A binder at this site has to solve two chemical problems at once. One side presents acidic side chains and exposed backbone, which call for charged and hydrogen-bonding partners. The other is a helix bearing tryptophan, cysteine and alanines, a largely nonpolar surface. The target is a predicted nuclease of the RNase H fold, HicB family, from Alphaproteobacteria, and the binder is a nanobody.

Target sequence: MGERPHYKIIIEPLSEEDGGGFVATVPDLPGCMSDGATEFEAVQNVQDAITCWIEAAEENHRPIPVPSHLRPAAAG

Starting nanobody: QLQLVESGGGLVQAGGSMRLSCAASGSVRVQIMGWHRQAPGKQRELVAAIDLRGTDYDDSVKGRFTISRDNTKNTVYLQMNSLKVEDTAVYYCARDLGFDDGLAYWGQGTQVTVSS

The predicted pose of the binder on its target:
């Protein structure tokens, strides 16, 4: 109830063309991402993005994906 | 919590200009952000979109409207020039959530009314 599942977070540097800093993406939650000037800030900001993503999904009656590391591997 | 708050709407004479703002409580730099509008009795339609790499516009507003953002203020703008009565609508700021059906996180909307 009070604890949320932990989703995989991918942190990548952004090029100077893209404004520098870092982007954080959440592969199991499509479209869920944020950014920051440091890796730490990007991770902090994406936690807020995850919360907003889940709230929007719940308000629109969409299923909340199970983190992929907790799901059985799909057959090839 | 991400919030999207639109402002800047109101009454304007045809041919005039208006700038809408969308303040977000979180980053707008890497997400696909957009402006949509809904006229009375019509479906909501995309007007302009911006992401990290570029912008896109509905043909009906190309050359008249410009979407932009200020990443330091987490704010997205819509500059609307050469306004027509047909532009009358509620304008919504949106963040694309990546769902297959185009579901987006929406602001509350701001009314734009263009009088002749």
């Amino acid at each position: 109830m009070g604890e949320r599942p932990h989703y995989k977070i991918i942190i990548e540097p952004l090029s100077e063309e893209d404004g520098g800093g870092f982007v954080a993406t959440v592969p199991d939650l499509p479209g869920c991402m944020s950014d920051g000037a440091t890796e730490f800030e990007a991770v902090q900001n994406v936690q807020d993005a995850i919360t907003c993503w889940i709230e929007a999904a719940e308000e629109n009656h969409r299923p909340i994906p199970v983190p992929s590391h907790l799901r059985p591997a799909a057959a090839g | 919590q991400l919030q999207l708050v639109e402002s800047g709407g109101g009454l304007v004479q045809a041919g005039g200009s208006m700038r809408l703002s969308c303040a977000a409580s979180g980053s707008v730099r890497v997400q696909i952000m957009g402006w949509h509008r809904q006229a009375p009795g019509k479906q909501r339609e995309l007007v302009a979109a911006i992401d990290l790499r570029g912008t896109d516009y509905d043909d009906s507003v190309k050359g008249r409207f410009t979407i932009s953002r200020d990443n330091t203020k987490n704010t997205v703008y819509l500059q609307m020039n050469s306004l027509k009565v047909e532009d009358t609508a509620v304008y919504y700021c949106a963040r694309d959530l990546g769902f297959d059906d185009g579901l987006a996180y929406w602001g509350q909307g701001t009314q734009v009314t263009v009088s002749s």

All structures and binding effects here come from evaluating computer-modelled interfaces, and none is measured. Numbering is sequential along each chain, without an antibody scheme. Each mutant is built on and compared with the current lead, initially the starting nanobody.

## Mutant 1

Arg29Tyr replaces a CDR1 arginine that forms a salt bridge with target Asp35 and hydrogen bonds to the backbone of Asp18, Gly19 and Gly20. Leu52Val shortens a CDR2 residue resting against target Asp18. Bottom line on the pair: poorer predicted binding. No reliable pose emerges, but tyrosine probably cannot replace arginine's charge and multiple donors.

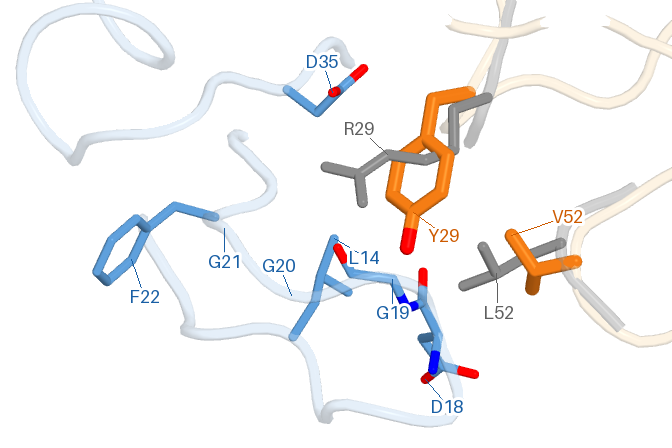
Arg29Tyr and Leu52Val laid onto the earlier pose near target Asp18 and Asp35, with old side chains gray, new ones orange and target residues blue. Each close-up shows one of several predicted models, with close polar atoms joined by dashes; the text follows the consensus of the predictions, so the two can differ.

## Mutant 2

Arg29Ile changes the same arginine, while Arg53Tyr replaces the CDR2 salt-bridge partner of target Asp18. In predicted binding, this is a step backward from the current lead. The geometry is uncertain, though removing positive charges opposite aspartates is a plausible cost.

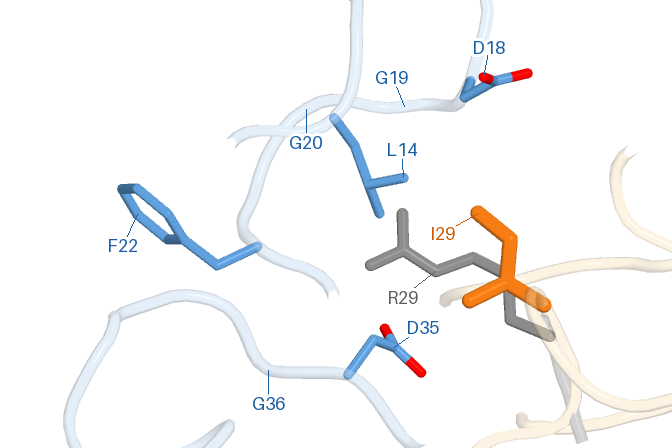
Arg29Ile near target Asp18, Gly19, Gly20 and Asp35.

## Mutant 3

Gln31Val alters a CDR1 residue that lies against target Met33 and hydrogen bonds to its backbone. Arg95Ile alters a CDR3 residue that grazes target Ala49 and Cys52. Introducing both decreases predicted affinity. The complex is not confidently modelled, but valine's inability to form a side-chain hydrogen bond may contribute.

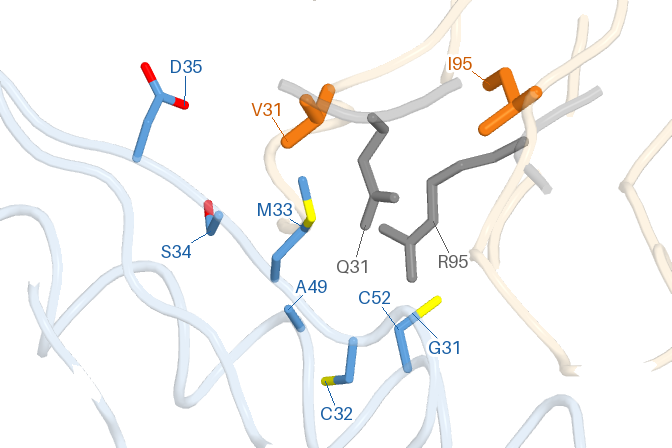
Gln31Val and Arg95Ile near target Met33, Ala49 and Cys52.

## Mutant 4

Val30Trp enlarges a CDR1 residue nestled against the target's strands at Val23, Met33, Ser34 and Asp35. Arg53Leu replaces the partner of target Asp18. The computed result is poorer binding, with no dependable pose. Crowding by tryptophan or the missing charge could be responsible.

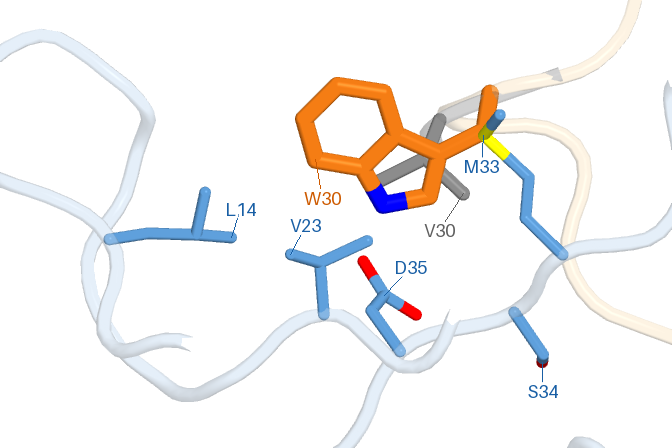
Val30Trp near target Val23, Met33, Ser34 and Asp35.

## Mutant 5

Arg29Lys swaps the cation facing target Asp35, and Leu52Glu replaces the leucine touching target Asp18. Predicted binding falls behind the current lead, and the new contacts are unresolved. Lysine may bridge fewer acceptors than arginine, and glutamate may repel the nearby aspartate.

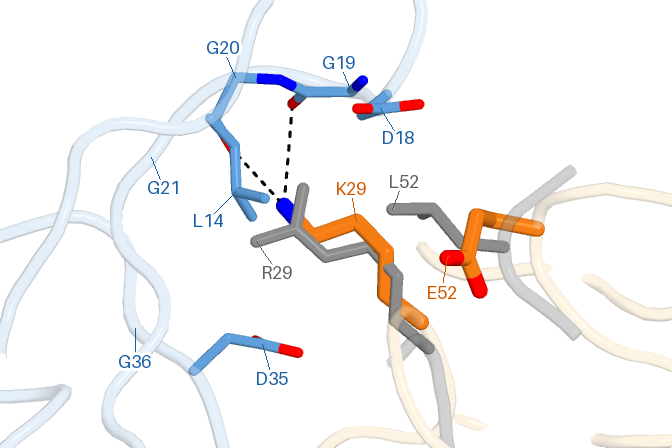
Arg29Lys and Leu52Glu near target Asp18 and Asp35.

## Mutant 6

Arg95Asn changes the residue brushing target Ala49 and Cys52. Phe99Tyr adds a hydroxyl to a CDR3 ring lying against target Trp53, Ala57 and Arg62. Together they lower expected affinity. With no trustworthy pose, contacts cannot explain why.

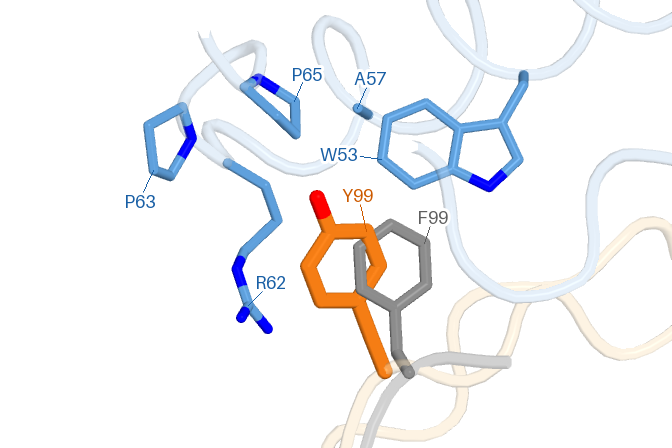
Phe99Tyr near target Trp53, Ala57 and Arg62.

## Mutant 7

Val30Thr changes the valine against target Val23 and Met33, and Leu52Trp the leucine against target Asp18. The bottom line is weaker predicted binding. Placement is uncertain: threonine might bury an unpaired hydroxyl, or tryptophan might be too bulky.

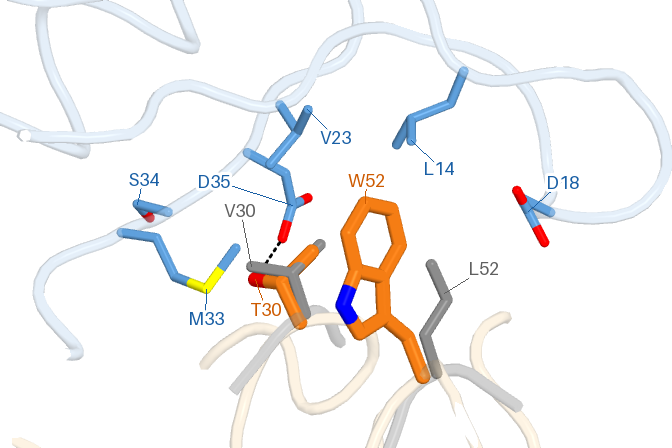
Val30Thr and Leu52Trp near target Asp18, Val23 and Met33.

## Mutant 8

Val30Leu lengthens that strand-facing valine, while Asp101Ala replaces the CDR3 salt-bridge partner of target Arg62. This is a predicted step backward in binding. No clear pose distinguishes a poor leucine fit from an effect of the alanine, and the starting nanobody remains the current lead.

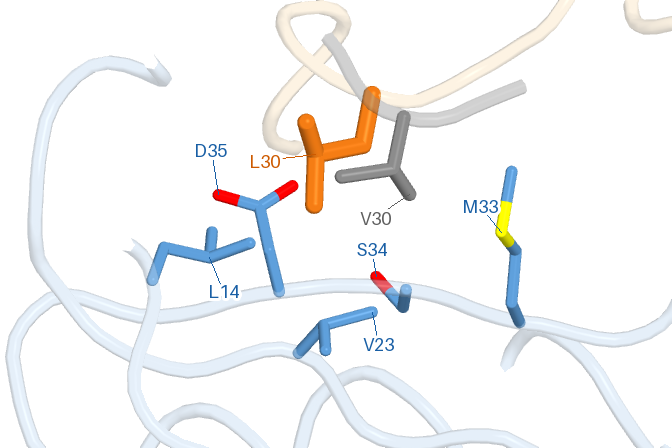
Val30Leu near target Val23, Met33 and Ser34.

## Mutant 9

Asp96Leu changes a CDR3 residue that only skims target Gly31. Leu97Phe changes its neighbour, whose backbone hydrogen bonds to target Trp53. Introducing them greatly increases predicted affinity, and both are carried forward in the current lead.

Leu96 has no steady target contact, whereas Phe97 trades the hydrogen bond for packing against target Gly31, Cys52 and Trp53. Binder Leu103 gains contact with target Trp53 and Ala56, although binder Phe99 leaves Trp53 and Arg62, and binder Gln31 loses its packing on Met33. The broad ring plausibly fills space between the target's loop and helix, but removing the charge at 96 may also help.

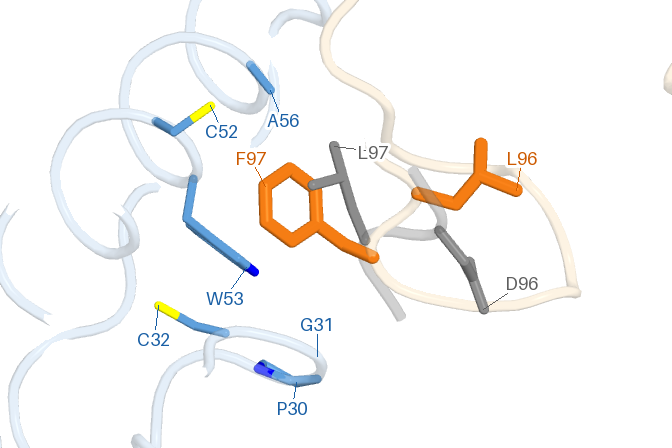
Leu97Phe and Asp96Leu near target Gly31, Cys52 and Trp53.

## Mutant 10

Phe97Ile replaces the ring against target Gly31, Cys52 and Trp53, and Asp101Glu lengthens a residue that now lacks steady contact. The predicted verdict is much poorer binding. Ile97 touches target Trp53 and Ala56 and regains the backbone hydrogen bond, while Glu101 grazes target Arg62. Losing contact with target Gly31 and Cys52 is the likely cost.

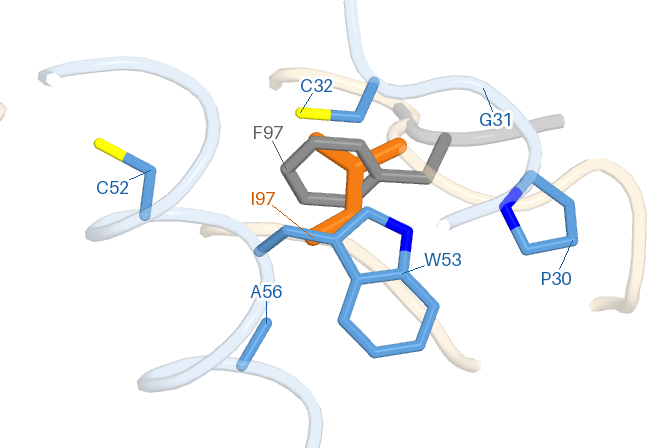
Phe97Ile near target Gly31, Cys52, Trp53 and Ala56.

## Mutant 11

Arg29His changes the arginine spanning the target's glycine-rich loop and Asp35. Phe97Tyr adds a hydroxyl to the ring touching target Cys52. Modelled binding is worse than the current lead's. His29 hydrogen bonds to target Asp35 and the Asp18 backbone but forms no salt bridge. Tyr97 keeps target Gly31 and Trp53, yet both it and binder Tyr105 lose Cys52. Either change could be responsible.

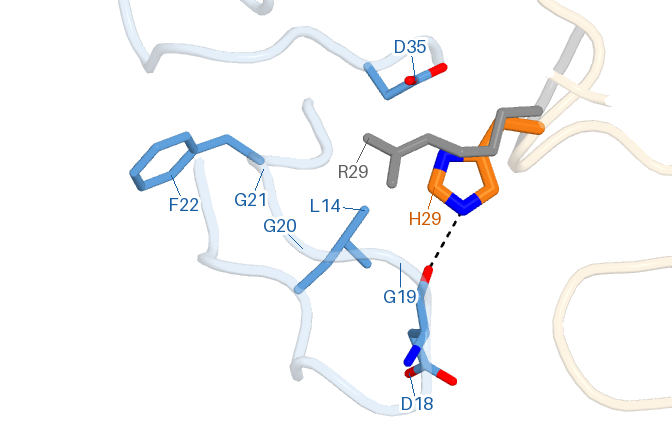
Arg29His near target Asp18, Gly19 and Asp35.

## Mutant 12

Arg95Ala truncates a side chain that now hydrogen bonds to the backbone of target Gly31 and Met33. Gly102Asp changes a CDR3 glycine at the fringe of target Arg62. These substitutions sharply decrease computed affinity and leave no credible pose. The loop may need bulk at 95 or glycine's flexibility at 102.

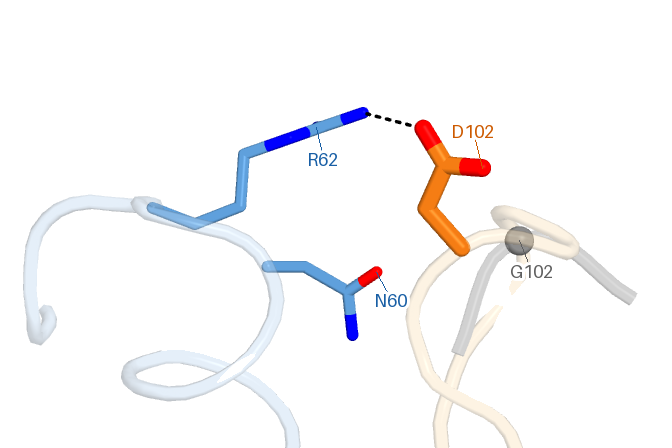
Gly102Asp near target Asn60 and Arg62.

## Mutant 13

Arg95Met replaces the same backbone-binding arginine, and Ala104Val enlarges a CDR3 residue lightly touching target Ala56 and Asn60. Bottom line: improved predicted binding, so this mutant becomes the current lead.

Met95 makes no persistent contact and Val104 only grazes target Ala56. The gains lie elsewhere: binder Gln1, Gln31 and Phe97 pack against target Thr51, Met33 and Cys32, respectively. This suggests an indirect effect on how the nanobody seats itself.

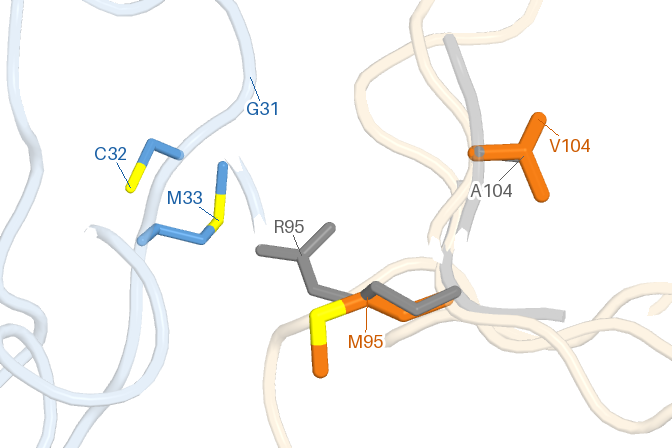
Arg95Met and Ala104Val with target Gly31, Cys32 and Met33.

## Mutant 14

Phe97Leu and Val104Ala restore two starting residues, replacing the ring against target Gly31, Cys32, Cys52 and Trp53 and the valine near Ala56. In predicted binding, this is a large step backward. Leu97 retains only target Trp53, and Ala104 still grazes Ala56. Lost ring packing probably outweighs a new contact from Met95 to target Cys52 and a restored salt bridge from Asp101 to target Arg62.

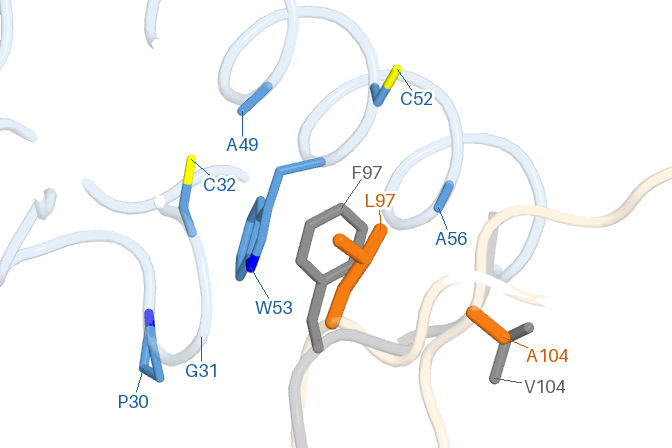
Phe97Leu and Val104Ala near target Cys52, Trp53 and Ala56.

## Mutant 15

Arg29Leu replaces the partner of target Asp35. Leu103Pro alters a CDR3 residue spread across target Trp53, Ala56, Ala57, Asn60 and Arg62. Introducing them reduces predicted affinity. Leu29 touches target Asp35 without polar bonds, and Pro103 no longer reaches target Asn60 or Arg62. Both losses may matter, even though binder Val30 picks up target Leu14.

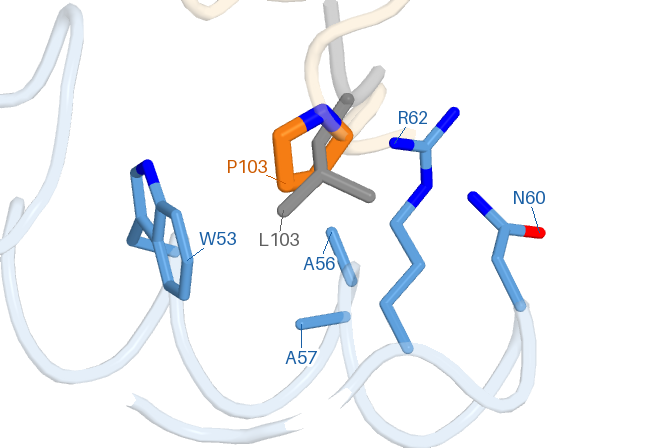
Leu103Pro near target Trp53, Ala56, Asn60 and Arg62.

## Mutant 16

Gln31Asn shortens the amide that packs against and hydrogen bonds to target Met33. Asp101Thr changes a residue whose backbone now hydrogen bonds to target Arg62. The computed result is improved binding, and both substitutions join the current lead.

Both hydrogen bonds survive, Asn31 gives up the packing, and binder Phe97 exchanges target Cys32 for Ala56. These contacts do not clearly explain the gain, though a shorter amide may cost less entropy to hold in place.

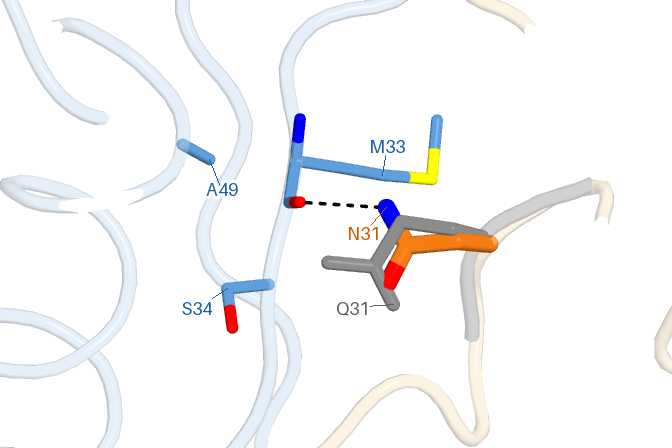
Gln31Asn near target Met33, Ser34 and Ala49.

## Mutant 17

Arg53Asp reverses the charge paired with target Asp18, and Phe97Val replaces the ring against target Gly31, Cys52, Trp53 and Ala56. Predicted binding drops far below the current lead's. Asp53 has no stable contact, and Val97 engages only target Trp53. Binder Phe99 gains target Pro30, Gly31 and Met33, while binder Gln1 loses its helix contacts. The missing salt bridge and ring may both contribute.

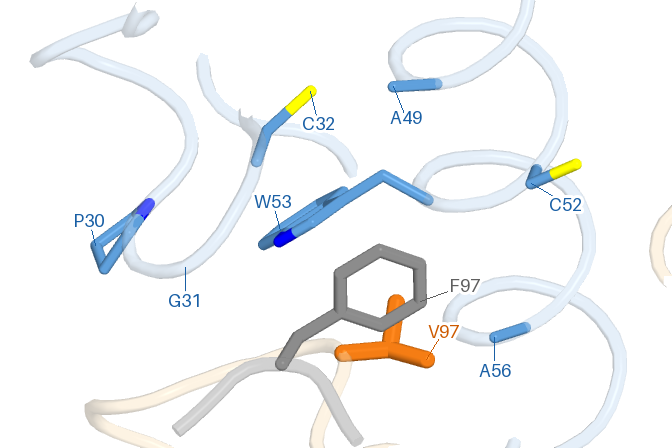
Phe97Val near target Gly31, Cys52, Trp53 and Ala56.

## Mutant 18

Val30Ile enlarges the valine against the target's strands, and Phe97Asp replaces the ring between its loop and helix. Introducing both greatly lowers expected affinity. No convincing pose results, but burying a carboxylate against a nonpolar surface is probably costly, and isoleucine may add crowding.

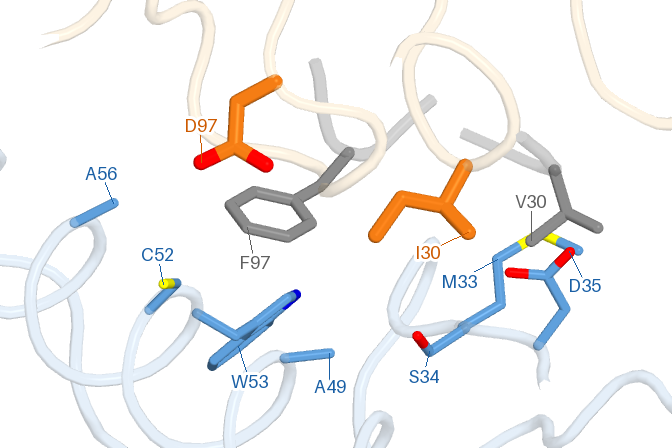
Val30Ile and Phe97Asp near target Met33, Cys52 and Trp53.

## What this target wants

The best design is mutant 16, predicted to bind far better than the start, with a confidently modelled interface. It carries Gln31Asn, Arg95Met, Asp96Leu, Leu97Phe, Asp101Thr and Ala104Val.

Final nanobody: QLQLVESGGGLVQAGGSMRLSCAASGSVRVNIMGWHRQAPGKQRELVAAIDLRGTDYDDSVKGRFTISRDNTKNTVYLQMNSLKVEDTAVYYCAMLFGFDTGLVYWGQGTQVTVSS

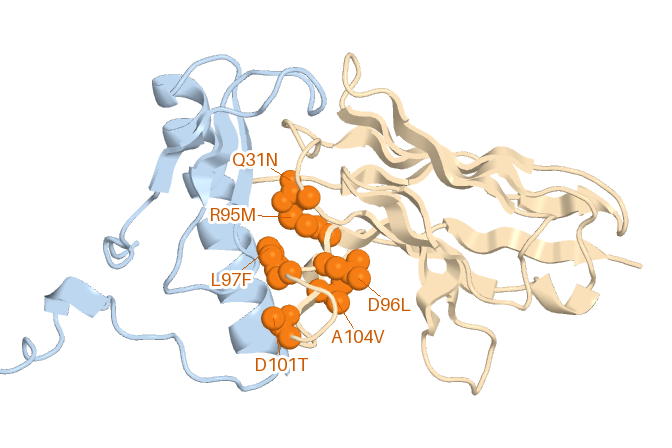
The final complex, with the target pale blue, the binder pale orange and side chains that differ from the start as orange spheres.

On the polar side, the predictions favor binder arginines at 29 and 53, facing target Asp35 and Asp18, with Leu52 alongside. They also favor a compact valine at 30 against the strands and an amide at 31 for the backbone of target Met33. On the helical side, they favor binder Phe97 against target Gly31, Cys52 and Trp53, and binder Leu103 reaching from Trp53 to Arg62. Binder positions 95, 96 and 101 need no charge.

The predictions argue against replacing Arg29 or Arg53, making position 30 larger or polar, and exchanging Phe97 for an aliphatic or acidic side chain. Because every mutant pairs two substitutions, these preferences are inferences, strongest where the same pattern recurs with different partners.